# Designing a minibinder against cytochrome c

The target is cytochrome c from Acetobacteraceae.

Target sequence: MATAQGAPAQEGGKLDVNQLFAGTCGWCHSDGGRVAGKGPKLMDTERSDEFIRNRIRNGKEGAMPAFGQMFSDADIDAIIKYIRTLKPDEG

Starting binder sequence: SREADIEMLREVIEILSEVIEKRRRGEKVTNEEMLRKVERVEERYLSHVTNRYVRIFVLFIRQVIKEGFVLDNKDLRYPRKFLELLLAQQ

Predicted structure:
Amino acid sequence: MATAQGAPAQEGGKLDVNQLFAGTCGWCHSDGGRVAGKGPKLMDTERSDEFIRNRIRNGKEGAMPAFGQMFSDADIDAIIKYIRTLKPDEG
Amino acid sequence: SREADIEMLREVIEILSEVIEKRRRGEKVTNEEMLRKVERVEERYLSHVTNRYVRIFVLFIRQVIKEGFVLDNKDLRYPRKFLELLLAQQ
């Protein structure tokens, strides 16, 4: 029997990107994604939304963990929106 | 609980710090040993953790350990910043 645990979409609609980057994504995507680190810079990426979505879901062996079991589609869309709105440090 | 969220994160950071230092001194610490240390912390706190980003962090750390990524002291800045954020949320 499916439970109501996943019925609310609120989890994806209120993703805290600051905590996510502090604990997880920022290890490799430095300065909130503004500069490269162990992983590529995210700000001004030329990768498509679909490429980014697939990379987050499936990872890349040896480079990036797969997050598909941890994030809903709405979570991933919120991450992509954050990436597309990144601005230089001036403010 | 908030207490479990904070304590789990703190103890995982301590495990990572200890293992990094032991390996720098030439002591053998296997990835399986690291995972067992993390699992013991999970047994104590994970059922009480309510912050999803702490849960995501722990899953991420298990993957890092399993894949054998090299960790050094600079990497600890990120989970320590996360801990600071949790402490400041009240």

Nothing here is measured in the laboratory: all structures and binding effects are computed predictions.

## The facing surfaces of binder helices 3 and 4

Problem: What happens when the starting binder, our first reference, takes Ile56Lys in helix 3 and Phe82Asn in helix 4?

Solution: Predicted binding is weaker. In the reference, Ile56 rests against the target's Leu20, Thr24, Met70 and Phe71, while Phe82 covers its Gln19, Ala22 and Gly23. The new design cannot be placed reliably on the target. A charge in that greasy patch is plausibly costly, but either swap could be responsible.

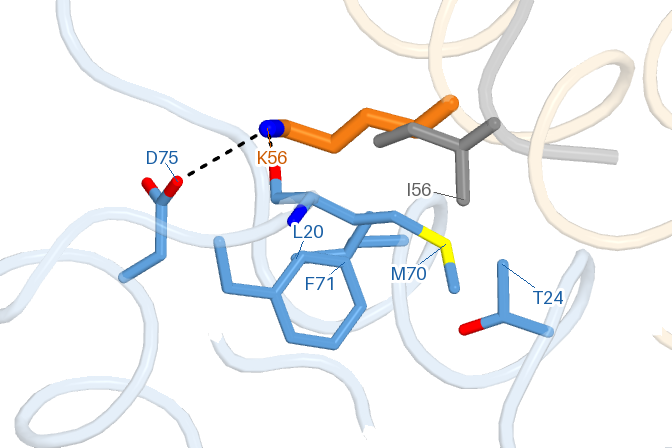
Ile56Lys near target Leu20, Thr24, Met70 and Phe71, with the old side chain gray, the new one orange and target residues blue. The close-ups each come from a single predicted structure, whose polar contacts are dashed; a bond that most other predictions lack is treated as absent in the text.

Problem: How does a design with Pro79Met and Phe82Gln, both in helix 4, compare?

Solution: The predicted effect is strongly positive. Met79 meets the target's Trp27 as proline did, and Gln82 keeps target Ala22 and Gly23 but releases Gln19. Binder Phe57 gains target Gln19, Leu20 and Thr24, although Asn51 and Arg52 of the binder each lose a hydrogen bond. Removing a helical proline and a bulky ring may let the helices settle more closely, though neither swap can be credited alone. This design becomes the reference.

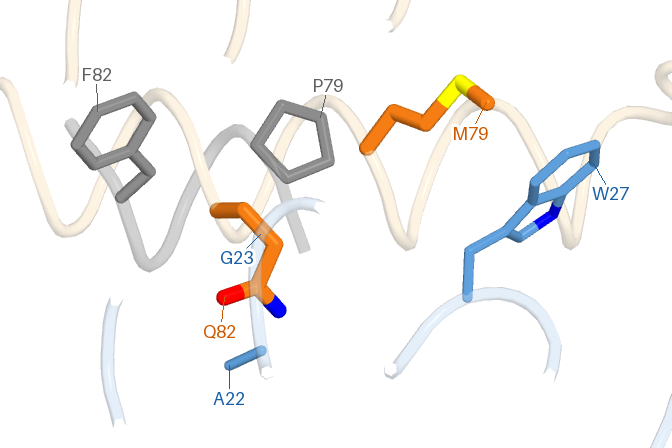
Pro79Met and Phe82Gln beside target Ala22, Gly23 and Trp27, with the old binder laid onto the new pose.

Problem: What follows from Tyr53Arg in helix 3 together with Gln82Met?

Solution: The pair is predicted to destabilize the complex. Tyr53 lies against target Leu15 and Leu20 and hydrogen-bonds to the backbone of Asp16. Arginine touches target Asp16 and hydrogen-bonds to Gln19, but abandons both leucines. Since Met82 keeps glutamine's partners, the lost hydrophobic cover is the likelier cause. The reference stays.

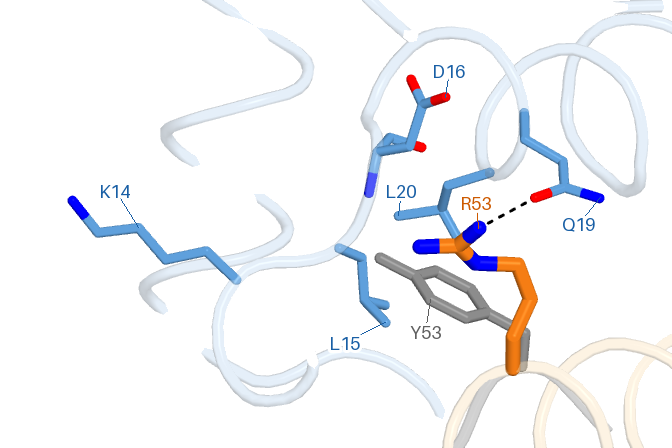
Tyr53Arg near target Leu15, Asp16, Gln19 and Leu20.

Problem: What do Phe57Val in helix 3 and Met79Arg in helix 4 do together?

Solution: Predicted binding is much weaker. Phe57 spans the target's Gln19, Leu20, Gly23 and Thr24, whereas valine only grazes Gly23. Arg79 trades contact with target Trp27 for a hydrogen bond to the Gly23 backbone, and binder Phe69 and Asp75 also lose interactions with Trp27. One new polar bond apparently cannot repay so much lost packing, and both swaps are dropped.

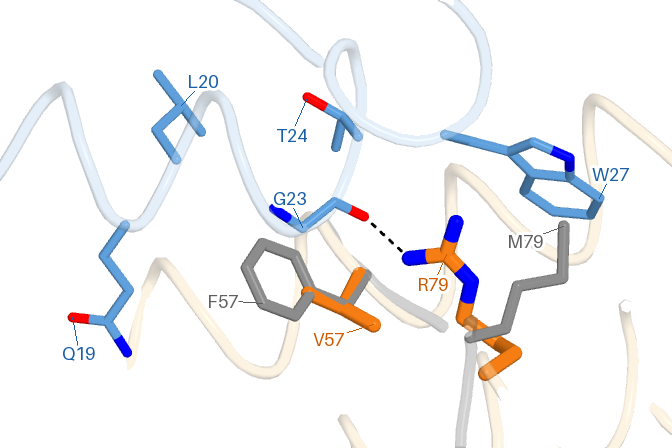
Phe57Val and Met79Arg among target Gln19, Leu20, Gly23, Thr24 and Trp27.

## The binder's tail and the surroundings of target Trp27

Problem: What is the effect of Gln90Ser, at the binder's last residue?

Solution: The swap is predicted to be harmless, with no clear gain. Neither side chain holds a lasting contact with the target, so exchanging one polar residue for another here probably matters little. The reference keeps glutamine.

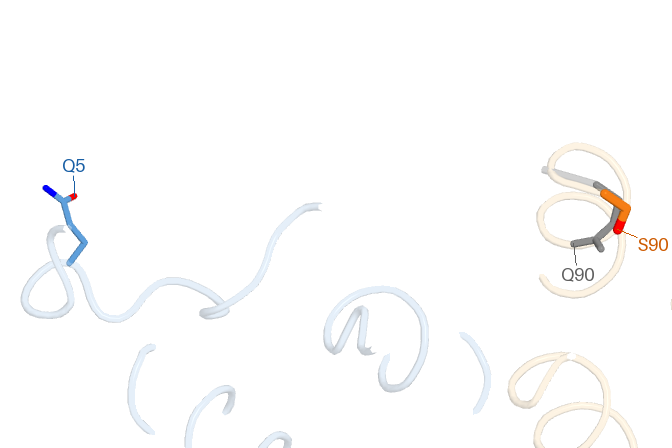
Gln90Ser with target Gln5.

Problem: How does the complex respond to Val64Ala in helix 3?

Solution: The predicted effect is negative. Both residues touch the target's Trp27, and binder Tyr53 even gains contact with target Asp16. Alanine offers the indole ring less nonpolar surface, however, which may loosen the fit. Valine stays.

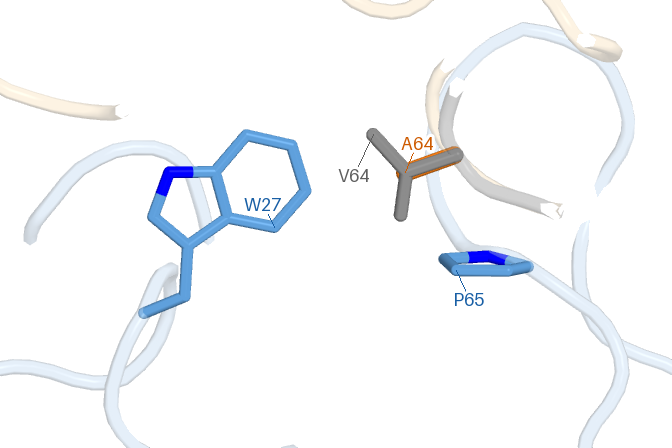
Val64Ala beside target Trp27 and Pro65.

Problem: What about Phe60Arg, in the middle of helix 3?

Solution: This swap is predicted to be harmful. Phe60 sits among the target's Thr24, Trp27, Pro65 and Phe67. Arginine keeps Thr24 and Phe67, hydrogen-bonds to the Thr24 backbone and reaches Met70, but leaves Trp27 and Pro65. Binder Ile56, Leu59 and Glu67 each lose a contact too. This largely nonpolar hollow seems to suit a ring better than a charge, and Phe60 remains.

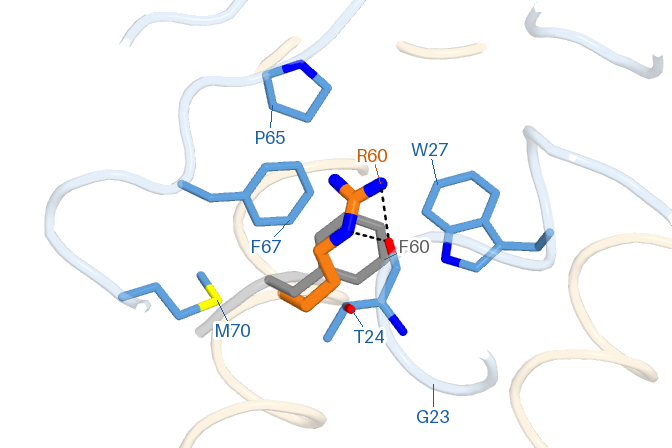
Phe60Arg among target Thr24, Trp27, Pro65, Phe67 and Met70.

Problem: How does a design fare with Leu59Pro in helix 3 and Leu71His in the following loop?

Solution: Predicted binding is weaker. Leu59 leans on target Met70, a contact proline does not keep, and proline may also distort the helix. His71 exchanges leucine's packing on target Trp27 for a hydrogen bond to Lys38, while binder Val70 picks up Trp27. Either swap could account for the decline, and neither is kept.

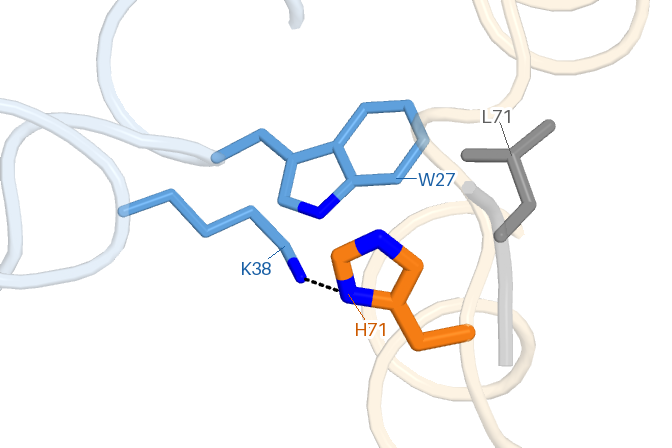
Leu71His near target Trp27 and Lys38.

Problem: What does Leu87Gln, late in helix 4, do?

Solution: It is predicted to destabilize the complex. Neither residue touches the target steadily, so direct contacts do not explain this. Elsewhere, binder Phe57 shifts from target Gln19 and Leu20 toward Trp27, and binder Val64 loses Trp27. Perhaps leucine helps hold the binder's helices in position. It stays in the reference.

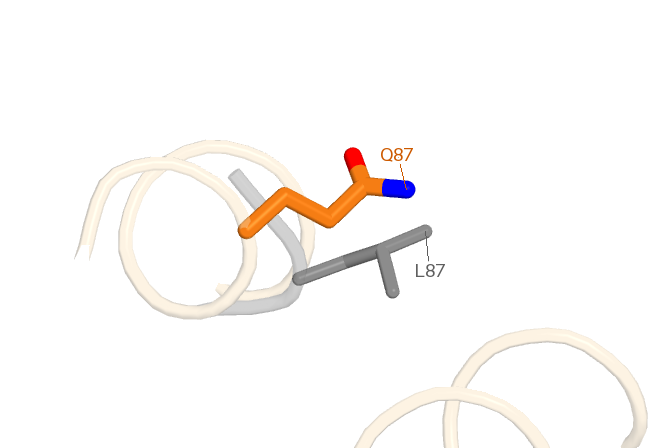
Leu87Gln, with the old binder laid onto the new pose and no target residue close enough to draw.

## Binder helix 3 near target Leu20

Problem: What comes of combining Ile56Val with Phe57Leu?

Solution: The predicted effect is negative. Val56 retains isoleucine's partners, target Leu20 and Phe71. Leu57 holds only target Gly23, giving up Gln19, Leu20 and Thr24. The swaps are not separated, but the contacts suggest that position 57 needs the breadth of a ring as well as hydrophobicity. The reference stands.

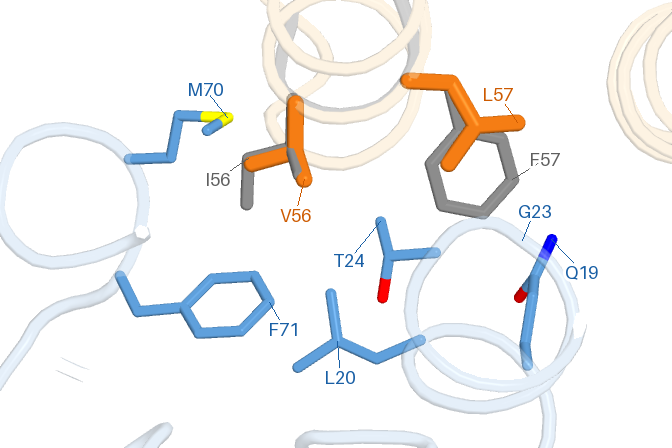
Ile56Val and Phe57Leu against target Gln19, Leu20, Gly23, Thr24 and Phe71.

Problem: And how does Phe57Asn do when paired with Leu71Val in the loop?

Solution: Predicted binding is far weaker. No dependable pose emerges, so the new contacts are unknown. Asparagine removes the ring lying across target Gly23 and its neighbors, while valine shortens a side chain that meets target Trp27. The result fits the other losses of Phe57, though each comes with a second swap. Both are discarded.

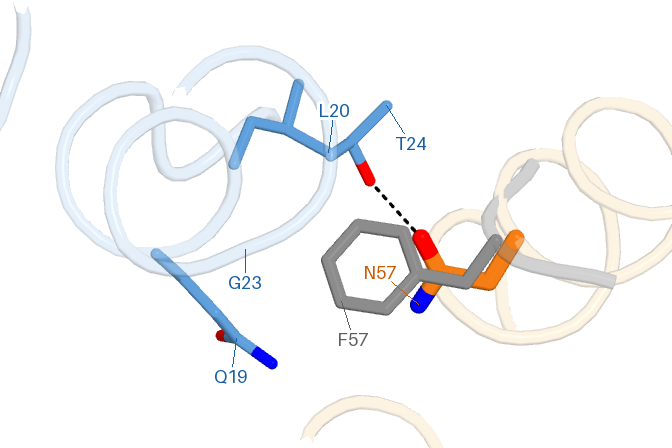
Phe57Asn near target Gln19, Leu20, Gly23 and Thr24.

Problem: What happens with Tyr53Met alone?

Solution: The swap is predicted to stabilize the complex greatly. Methionine gives up tyrosine's hydrogen bond to the target's Asp16 backbone, but keeps Leu15 and Leu20 and adds Gln19. Binder Arg52 gains target Leu15, while binder Phe57 releases Leu20. A flexible nonpolar chain probably fits these leucines better than a rigid ring or the charged arginine seen earlier. This design is the new reference.

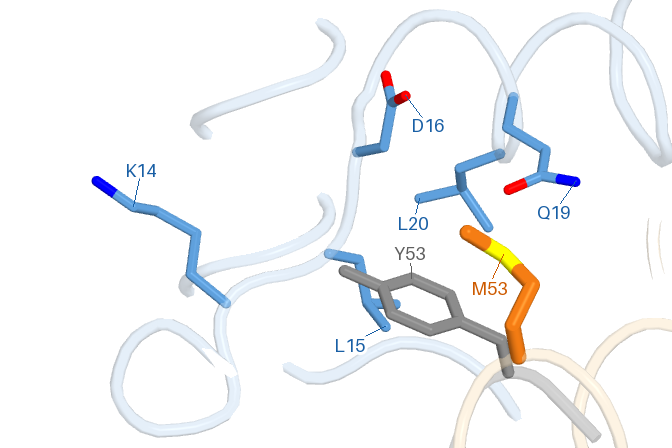
Tyr53Met beside target Leu15, Asp16, Gln19 and Leu20.

## The rim of the interface

Problem: What is the effect of Glu67Leu, at the end of helix 3?

Solution: Predicted binding is essentially unchanged. Glutamate rests on the target's Pro65, and leucine only brushes it. Added hydrophobicity seems to bring little when the side chain has so little to lie against. The reference keeps Glu67.

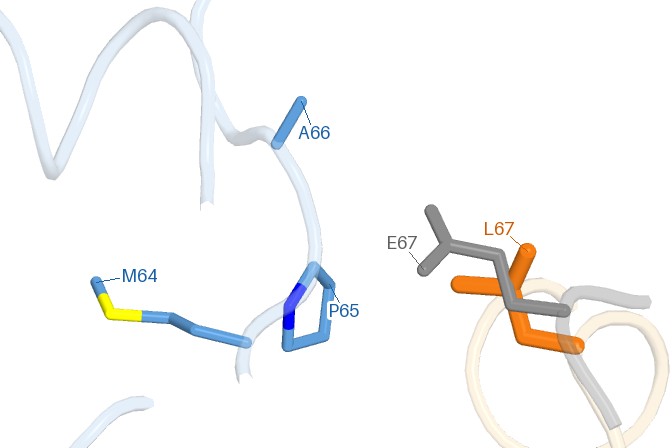
Glu67Leu near target Met64, Pro65 and Ala66.

Problem: How do Gln63His in helix 3 and Leu71Glu in the loop perform together?

Solution: The combination is predicted to be harmful. Position 63 moves from target Met70 to Pro65, and Glu71 forms a salt bridge with target Lys38 in place of leucine's contact with Trp27. As with His71, a polar link may be a poor exchange for covering the tryptophan, although His63 could share the blame. Neither swap is carried forward.

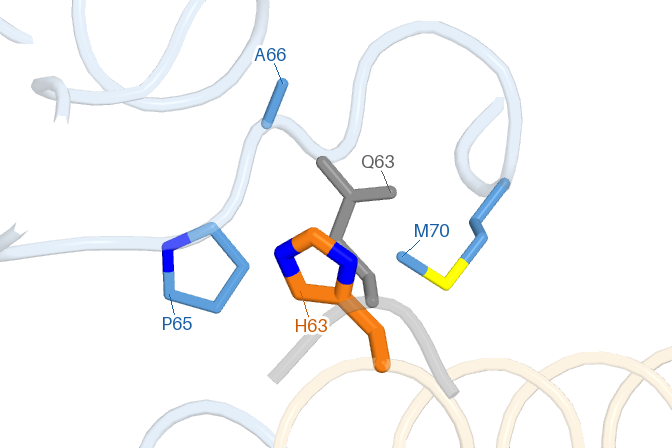
Gln63His near target Pro65, Ala66 and Met70.

Problem: What does Gln82Asp do in helix 4?

Solution: Predicted binding is weaker. Glutamine reaches target Ala22 and Gly23, but the shorter aspartate reaches only Gly23. Binder Tyr78 gains a hydrogen bond to the target's Trp27 backbone, evidently without making up the difference. Reduced reach and a charge against an uncharged surface are both plausible costs. Gln82 stays.

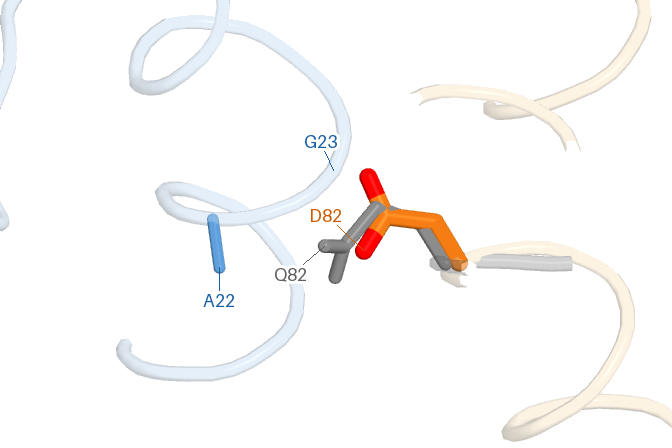
Gln82Asp beside target Ala22 and Gly23.

Problem: How does the design respond to Arg52Leu, at the start of helix 3?

Solution: The predicted effect is negative. Arg52 lies against target Leu15 and forms a salt bridge with the target's Asp75, while leucine keeps no lasting contact. This edge seems to call for both arginine's length and its charge, so the reference is unchanged.

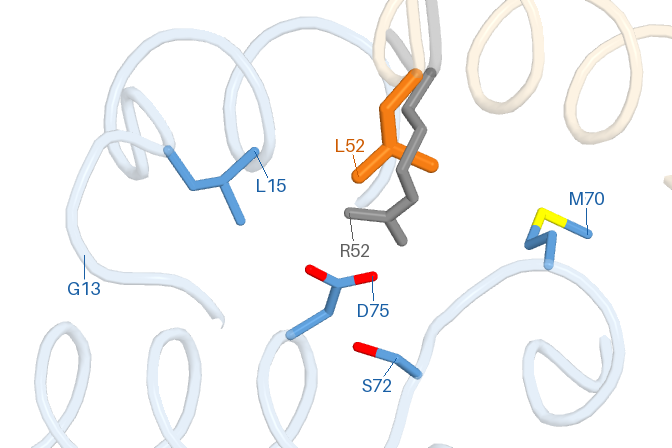
Arg52Leu near target Leu15, Met70 and Asp75.

## The whole interface

The best design carries Tyr53Met, Pro79Met and Phe82Gln. Its predicted binding is much stronger than that of the starting binder, and its interface is modelled with confidence.

Final binder sequence: SREADIEMLREVIEILSEVIEKRRRGEKVTNEEMLRKVERVEERYLSHVTNRMVRIFVLFIRQVIKEGFVLDNKDLRYMRKQLELLLAQQ

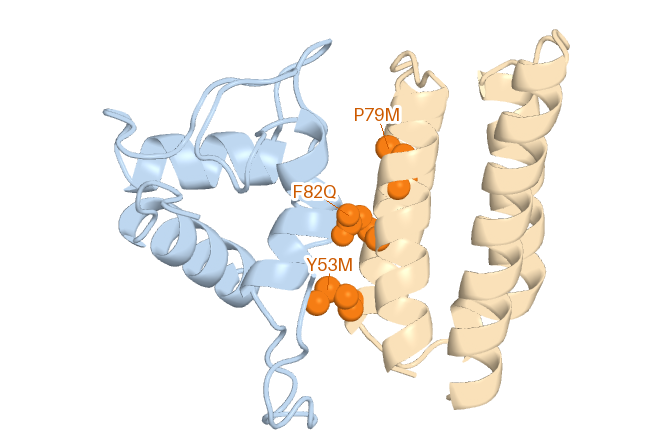
The final complex, with the target pale blue, the binder pale orange and side chains that differ from the start as orange spheres.

The predictions favor a broad nonpolar face on binder helix 3: flexible Met53 against target Leu15 and Leu20, Ile56 against Leu20 and Phe71, and Leu59 against Met70. They favor aromatic rings at binder positions 57 and 60, the first over target Gly23 and the second among Thr24, Trp27 and Phe67. The target's Trp27 is enclosed further by binder Val64, Phe69, Leu71, Tyr78 and Met79.

Polar residues are favored around this core. Binder Arg52 pairs with target Asp75, binder Asp75 pairs with target Lys38, and neutral Gln82 reaches target Ala22 and Gly23. Binder positions 67 and 90 tolerate the swaps tried, whereas Leu87 appears worth keeping despite lying off the interface.

The predictions argue against shrinking the core side chains, placing charges among them, putting proline within the contacting helices, or giving up hydrophobic packing for a single hydrogen bond or salt bridge.